# Designing a minibinder around an exposed tryptophan

A tryptophan sat in a loop at one end of the binding site, offering a broad, flat ring for a partner to lean against. It belonged to the target, a DUF433 domain-containing protein from Nitrospirota. The binder was a helical miniprotein of 72 residues. All structures and effects on binding described here came from computed models of the complex, and none was measured.

Target sequence: MSSVVKSIRIDKKTLSEVESLLHMKKETFSSLTSELITEAVKMRKCPGIVFIEGPAGRRARIEGTGIDVWELISAYQELNNDLPTLKEAFHWLTDRQIMAAIGYAKTYPDEIKKLIEMNRAWSKEKAHAELPSYPSILRK

Starting binder sequence: MSKKEEKLFKEMEEIIEELKKRGYDESYIEPIKEIVEEAKKEGDPLLLYILLEKYPAIRERVFEALKKYFSQ

Computed backbone of the complex, before any changes:
């Protein structure tokens, strides 16, 4: 929510590499360094997780896959948090990969909840209002 | 098949291709392809509502494609 300013000493080579990234990303130094530090802390706390650019900004992804953490967790929730069923549905992922996503969501639940909520912005009520014959009846 | 149906099913193909590029396994994708093909064969885009219910990864894009289809 709030932010603070702190001064740090950075090795010249490291600073040069950060400045090279600024050119590629078209961000301010402050914005990029804050992002880098935040993601580094998260990756140290949550093994097997990396960060990737997505439509709604940076998001956690299962390392070595194309699957975002929020996507796996959304599927997990819709399978009633039944881990054996989740493993069957994502059978090409190792147990370590699946558990990395679950561990991340336990560590940063508000982040993952927000991404899932954005995905569900179309909610059943919106689909019913905006799509013809979108049926609650067919589900029952 | 009408032009608006052609646009809808072309968008479904693009959605499936994006999943493949992201490394989703064929076993995850095949049921989605089967639903799309059934909707196509039956001439019934309403069958695509199953995708909205079962597949979070494509839910938003499928919703927007259907919304465009029915607004034409």
């Amino acid at each position: 929510m709030s932010s603070v300013v702190k001064s740090i000493r950075i090795d010249k080579k490291t600073l040069s590499e950060v400045e090279s990234l600024l050119h590629m990303k078209k961000e301010t130094f402050s914005s990029l360094t804050s992002e880098l530090i935040t993601e580094a802390v998260k990756m140290r706390k949550c093994p097997g997780i990396v960060f990737i650019e997505g439509p709604a900004g940076r998001r956690a992804r299962i390392e070595g896959t194309g699957i975002d953490v929020w996507e796996l967790i959304s599927a997990y929730q819709e399978l009633n948090n039944d881990l054996p069923t989740l493993k069957e549905a994502f059978h090409w992922l190792t147990d370590r990969q699946i558990m990395a996503a679950i561990g991340y969501a336990k560590t940063y639940p508000d982040e993952i909840k927000k991404l899932i909520e954005m995905n569900r912005a179309w909610s059943k009520e919106k689909a019913h209002a905006e799509l013809p014959s979108y049926p609650s009846i067919l589900r029952k | 098949m009408s032009k608006k149906e052609e646009k809808l099913f072309k968008e479904m193909e693009e959605i499936i291709e994006e999943l493949k590029k992201r490394g989703y396994d064929e076993s995850y994708i095949e049921p989605i392809k089967e639903i799309v093909e059934e909707a196509k064969k039956e001439g019934d885009p309403l069958l695509l509502y199953i995708l909205l219910e079962k597949y979070p990864a494509i839910r938003e894009r499928v919703f927007e494609a259907l919304k465009k289809y029915f607004s034409q």

That tryptophan was the target's W92. In the starting design, the end of the binder's first helix, the following loop and the start of its second helix lay along the target's G66, E71, H91 and W92. The binder's third and fourth helices covered another stretch of the target, from N119 to P135. Every edit was made in the binder and compared with the best design so far, which at first was the starting design.

## The H91 and W92 loop

The first design changed Y to E at position 28, in the binder's second helix, and predicted affinity decreased. The tyrosine had rested against the target's W92. With glutamate, the model could not place the binder reliably, so there were no new contacts to interpret. A charged carboxylate was probably a poor substitute for a ring beside tryptophan, and the tyrosine stayed.

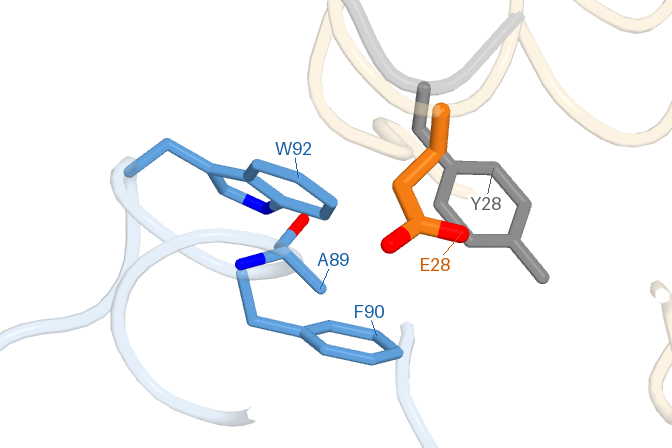
Y to E at position 28, overlaid on the earlier pose near the target's A89, F90 and W92, with the old side chain gray, the new one orange and target residues blue. Each close-up shows one of several predicted models, with close polar atoms joined by dashes; some don't hold up in repeat predictions, and the text doesn't count them.

Changing D to W at position 25, in the binder's first loop, also had a negative predicted effect. The aspartate had lain against the target's H91 and W92, while the tryptophan version had no dependable binding arrangement. Aromatic neighbors do not guarantee room for another ring, and this one may have been too bulky. The edit was dropped.

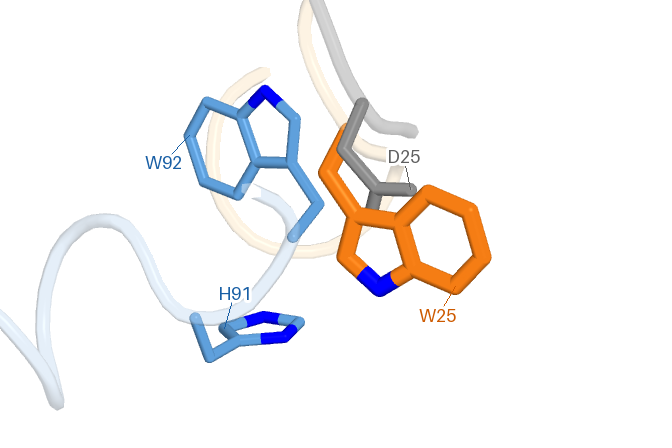
D to W at position 25, with the target's H91 and W92.

## The binder's third and fourth helices

The next design replaced A with P at position 57, and predicted affinity increased greatly. Near the start of the binder's fourth helix, the alanine had only grazed the target's E71. Proline settled against it, and the binder's R59 gained a close contact with the target's N119.

Proline usually disrupts the middle of a helix but suits the first turn, where its missing backbone NH costs little. Here it may have steadied the helix while filling a small gap. This became the best design so far, and P57 was carried forward.

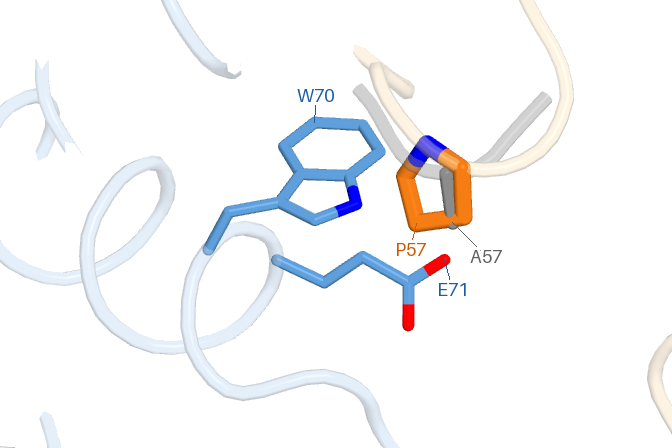
A to P at position 57, with the target's W70 and E71.

Going from P to V at position 57 was expected to reduce affinity sharply. Valine still touched the target's E71, so the contacts alone did not explain the drop. It is similar to proline in size but lacks the ring that restrains the backbone, which suggested that shape or rigidity mattered. Proline was retained.

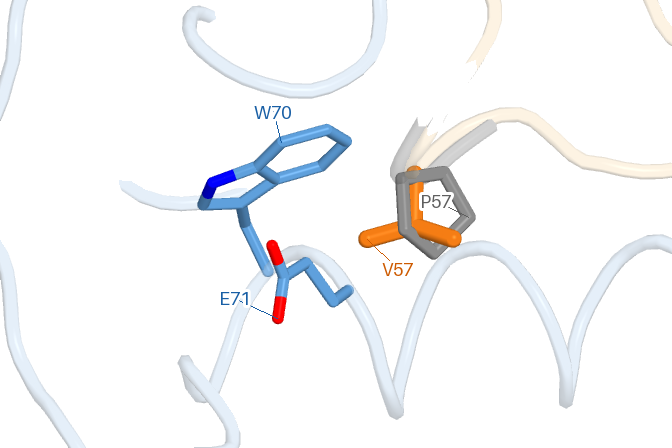
P to V at position 57, with the target's W70 and E71.

In the binder's third helix, Y to M at position 49 left predicted affinity about the same. The tyrosine had nestled against the target's L131 and Y134 and hydrogen-bonded to the backbone of P132. Methionine met the target's K124, A127 and H128 instead.

Neighboring contacts changed too. The binder's E53 gained a salt bridge to the target's K124, its E64 reached the target's W122, and its K67 touched the target's L131 while giving up a salt bridge to E130. The binder's L52 and F63 lost touch with the target's Y134 and L131, respectively. Gains and losses apparently balanced, and Y49 was kept.

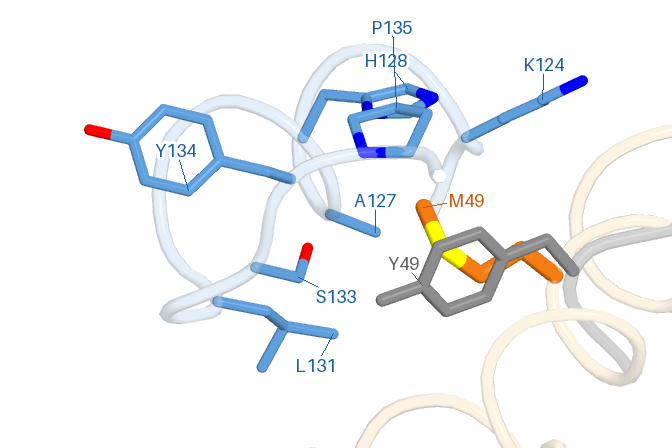
Y to M at position 49, with the target's K124, A127, H128, L131, S133, Y134 and P135.

## Around E71 and W92

With Y changed to K at position 24, in the first loop, the binder was much less likely to bind, by the model. The tyrosine had done two jobs, lying against the target's I67 and W92 and hydrogen-bonding to its E71. The lysine version could not be positioned with any certainty. Although lysine can pair with glutamate, it probably could not replace a rigid ring with a polar tip. Y24 remained.

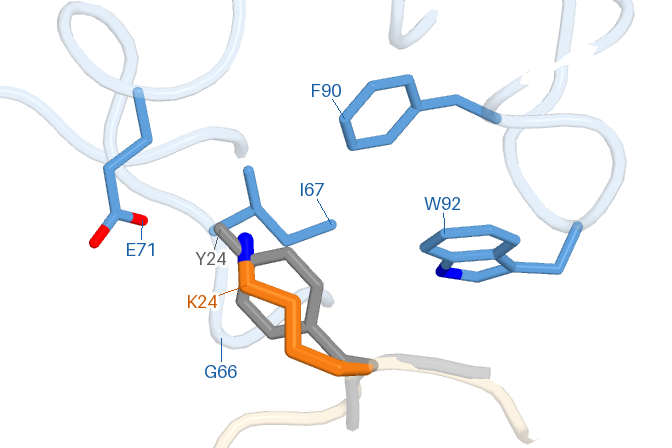
Y to K at position 24, superimposed on the earlier pose beside the target's G66, I67, E71, F90 and W92.

The edit from D to N at position 25 lowered predicted affinity. Both side chains hydrogen-bonded to the target's H91 and touched W92, and the binder's K67 even gained a contact with the target's E130. Nothing there accounted for the loss. Since asparagine and tryptophan both fell short, the position may have favored a side chain that was both small and negatively charged. Aspartate stayed.

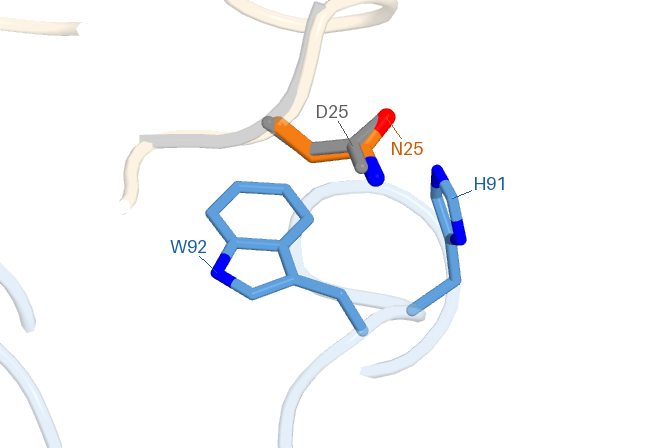
D to N at position 25, with the target's H91 and W92.

At the start of the fourth helix, P to W at position 56 had a strongly negative predicted effect. The proline had sat against the target's W70, with its backbone hydrogen-bonded to the target's N119. Tryptophan lay against the target's A75 and E78 instead.

The binder's R59 lost its hold on the target's N119 and formed a salt bridge with E78, while the binder's Y28 came away from the target's F90. New contacts from the binder's Y49 to the target's L138, and from its K67 to the target's E130, did not compensate. The large ring probably shifted the helix out of its seat, and the edit was discarded.

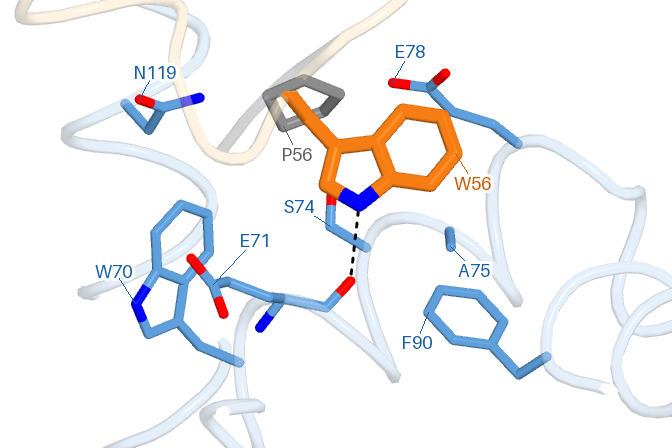
P to W at position 56, with the target's W70, E71, S74, A75, E78, F90 and N119.

Predicted affinity fell steeply when P was changed to Q at position 57. Glutamine kept the contact with the target's E71, and the binder's Y49 gained one with the target's L138. As with valine, no lost contact explained the result, and the missing proline ring was a plausible cause. P57 was kept.

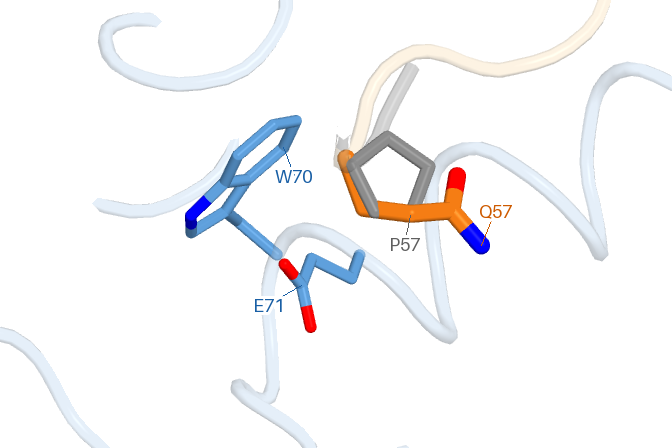
P to Q at position 57, with the target's W70 and E71.

Replacing S with K at position 27, early in the second helix, was expected to reduce affinity greatly. Serine had formed a hydrogen bond to the target's H91, whereas lysine merely lay against that residue. A short hydroxyl side chain seemed to fit the spacing better than a long, charged one, and serine stayed.

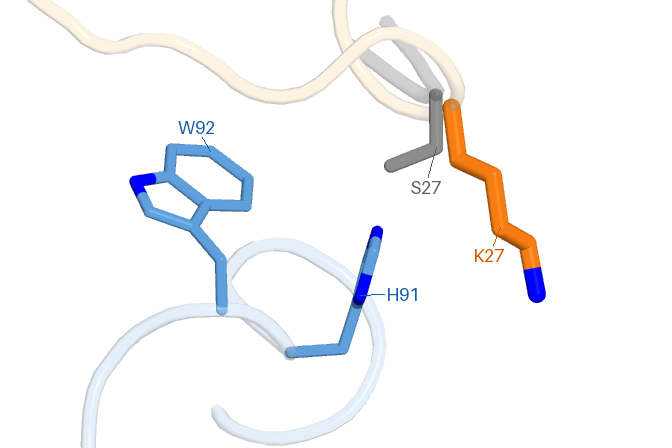
S to K at position 27, with the target's H91 and W92.

Next came Y to H at position 28, and predicted affinity increased. In the best design so far, the tyrosine touched the target's F90 and W92. Histidine preserved those contacts and added a hydrogen bond to the backbone of the target's A89. The smaller ring may have fitted the loop more closely, without the negative charge that glutamate had brought. This design, carrying H28 and P57, became the best design so far.

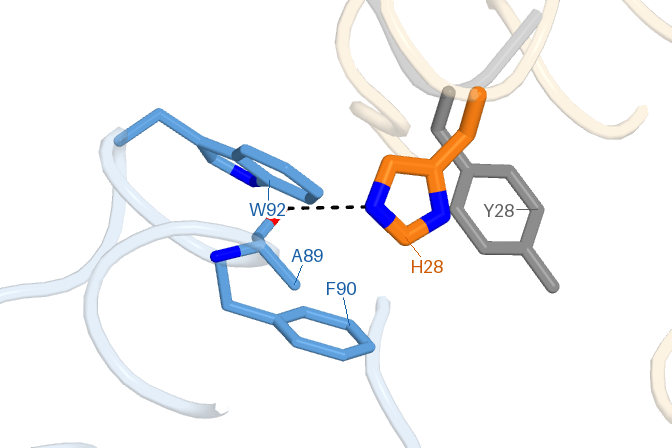
Y to H at position 28, with the target's A89, F90 and W92.

Substituting P with L at position 57 made the binder far less likely to bind, by the model. Leucine still met the target's E71, and the binder's Y24 gained a contact with the target's F90, but the binder's P56 lost touch with the target's W70. Alanine, valine, glutamine and leucine had all fared much worse than proline here. That pattern pointed to proline's particular geometry more than to size or hydrophobicity, and it was retained.

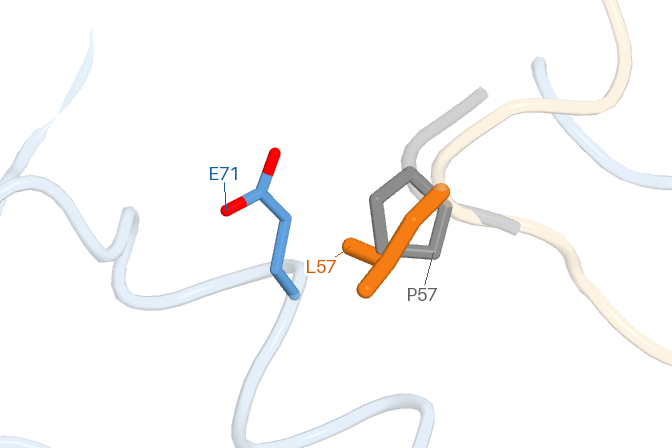
P to L at position 57, with the target's E71.

## The W122 surface and the G66 and W92 loops

Midway along the fourth helix, F to D at position 63 produced a large decrease in predicted affinity. The phenylalanine had spread across the target's W122, K126, A127, E130 and L131. Aspartate reached only W122, to which it hydrogen-bonded. The binder's Y49 also lost its hydrogen bond to the backbone of the target's P132, and its L52 parted from the target's Y134. A short, charged group was probably ill suited to a largely nonpolar patch bordered by a glutamate. The edit was dropped.

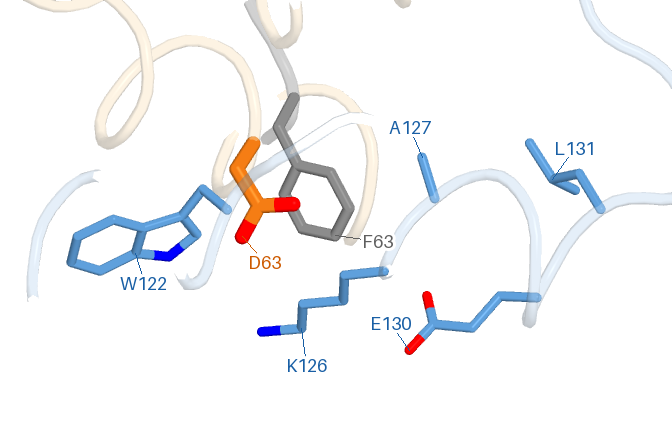
F to D at position 63, with the target's W122, K126, A127, E130 and L131.

The predicted effect of F to S at position 63 was negative too, though less severe. Serine touched only the target's W122, and the binder's L52 again left the target's Y134. It likely left the same patch uncovered without adding a charge. Phenylalanine stayed.

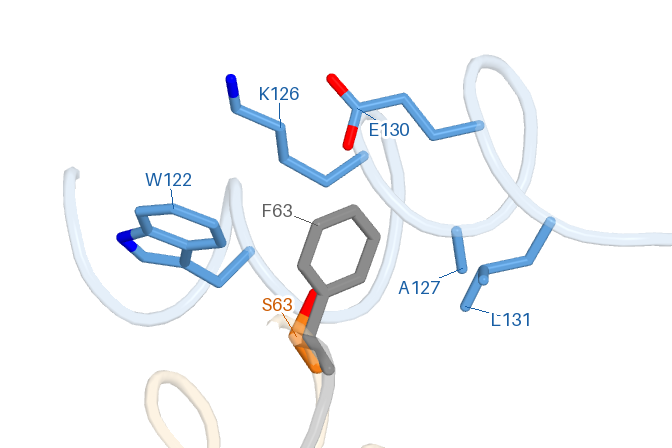
F to S at position 63, with the target's W122, K126, A127, E130 and L131.

At the end of the binder's first helix, R to E at position 22 was expected to weaken binding considerably. Despite the like charge of the target's R61 nearby, the arginine had formed salt bridges with the target's D68 and E71. It had also lain against the target's G66 and hydrogen-bonded to that residue's backbone. The glutamate version yielded no trustworthy arrangement. Reversing the charge presumably turned attraction to the acidic pair into repulsion, and R22 was kept.

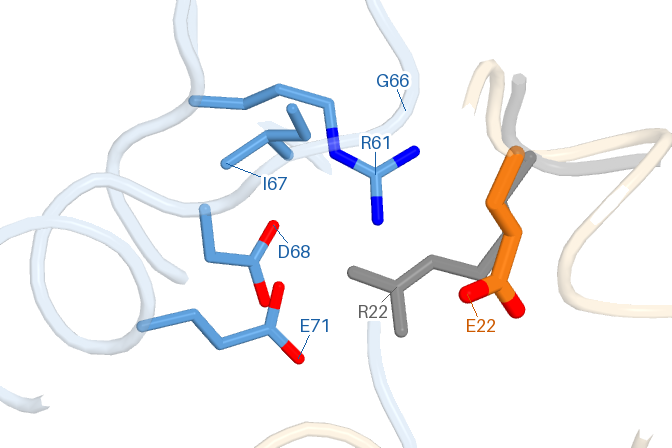
R to E at position 22, laid over the earlier pose near the target's R61, G66, I67, D68 and E71.

One residue along, in the loop, G to A at position 23 cut predicted affinity sharply. The backbone hydrogen bond to the target's W92 survived, so the contacts offered no explanation. Glycine can adopt backbone angles that strain other residues, and this turn may have needed them to position the binder's R22 and Y24. Glycine remained.

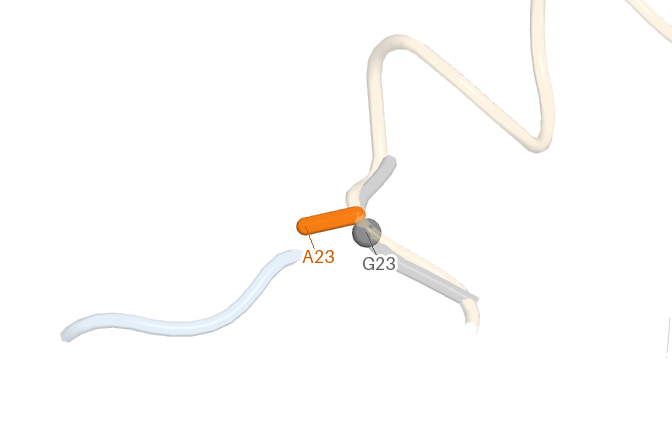
G to A at position 23, with no target residue near enough to be drawn.

Exchanging H for M at position 28 had an essentially neutral predicted effect. Methionine gave up the hydrogen bond to the backbone of the target's A89 but fitted against A89, F90 and W92. Elsewhere, the binder's R59 lost contact with the target's S123. The hydrogen bond therefore seemed dispensable, and what histidine and methionine shared may have been a close fit that reached the target's A89. H28 was retained.

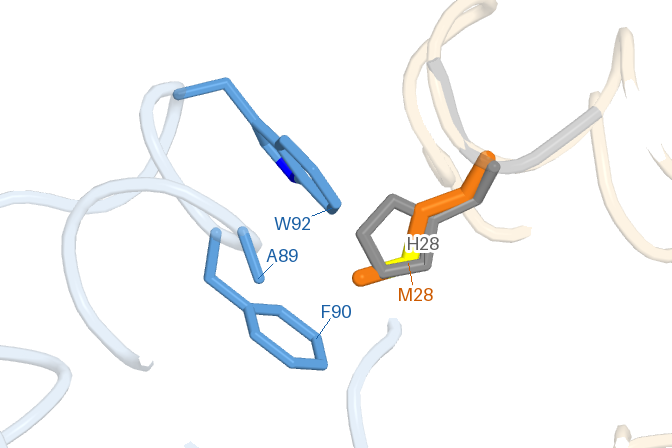
H to M at position 28, with the target's A89, F90 and W92.

Changing R to L at position 59, in the fourth helix, had a large negative predicted effect. Arginine had hydrogen-bonded to the target's N119 and stretched along N119, W122 and S123. Leucine touched only S123. It apparently lacked both the reach and the polar tip that this groove favored, so arginine stayed.

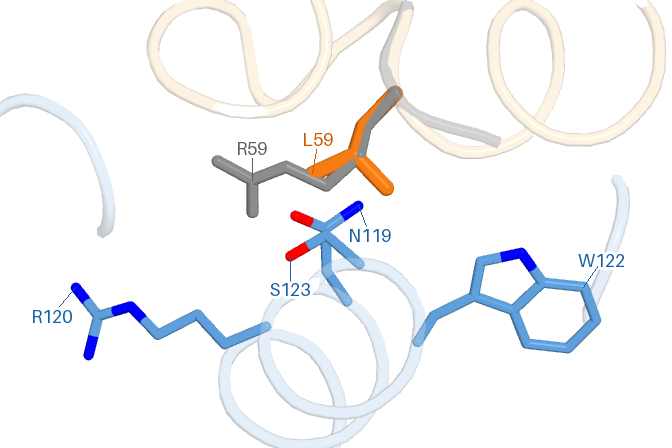
R to L at position 59, with the target's N119, R120, W122 and S123.

With F changed to M at position 63, predicted affinity decreased greatly. Methionine kept the target's K126, A127 and L131 within reach but lost W122 and E130, and the binder's R59 also left the target's W122. The binder's K67 gained a contact with the target's E130 but came near the like-charged K126. The contacts did not make clear why methionine fared worse than serine. All the replacements lacked a broad aromatic ring, however, which suggested that hydrophobicity alone was insufficient. F63 was kept.

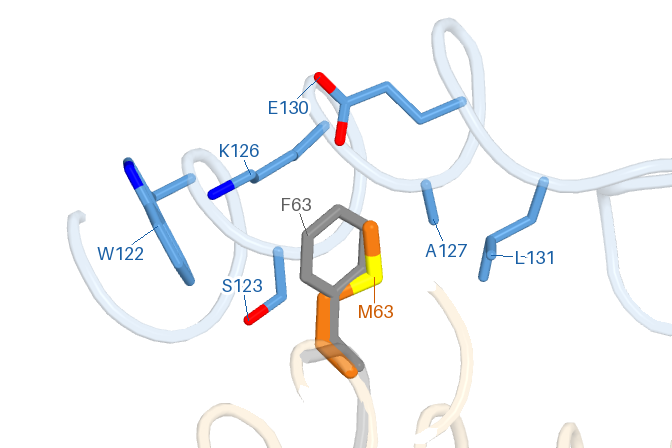
F to M at position 63, with the target's W122, S123, K126, A127, E130 and L131.

## What this target wants from a binder

The best design overall carried two edits, A to P at position 57 and Y to H at position 28. Its predicted affinity was far higher than that of the starting design, and its interface was modelled with confidence.

Final binder sequence: MSKKEEKLFKEMEEIIEELKKRGYDESHIEPIKEIVEEAKKEGDPLLLYILLEKYPPIRERVFEALKKYFSQ

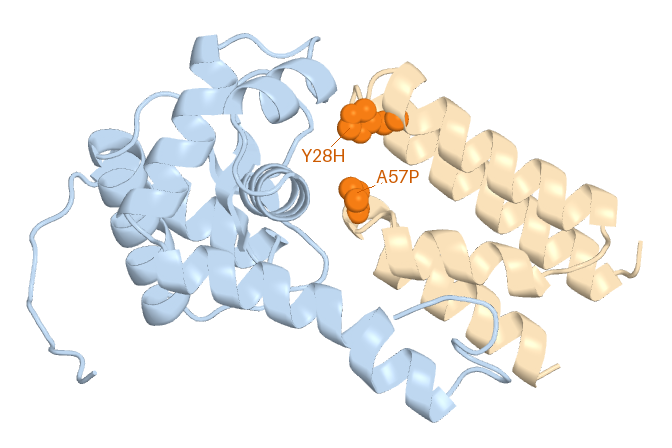
The whole final complex, with the target pale blue, the binder pale orange and the side chains that differ from the start shown as orange spheres.

Around the binder's first loop, the predictions favored arginine at position 22 for the target's D68 and E71, glycine at 23 for the turn, and tyrosine at 24 against the target's I67, E71 and W92. Short polar side chains, aspartate at 25 and serine at 27, suited the target's H91. Position 28 did best with histidine or methionine against the target's A89, F90 and W92.

Along the binder's fourth helix, the predictions favored prolines at 56 and 57 beside the target's W70 and E71, arginine at 59 reaching the target's N119, and phenylalanine at 63 covering the target from W122 to L131. Position 49 was more forgiving, accepting tyrosine or methionine.

The predictions argued against acidic side chains at binder positions 22, 28 and 63, lysine at 24 or 27, and bulky rings at 25 or 56. They also disfavored seemingly mild swaps, such as alanine at 23, asparagine at 25 or valine at 57, even when the same contacts survived.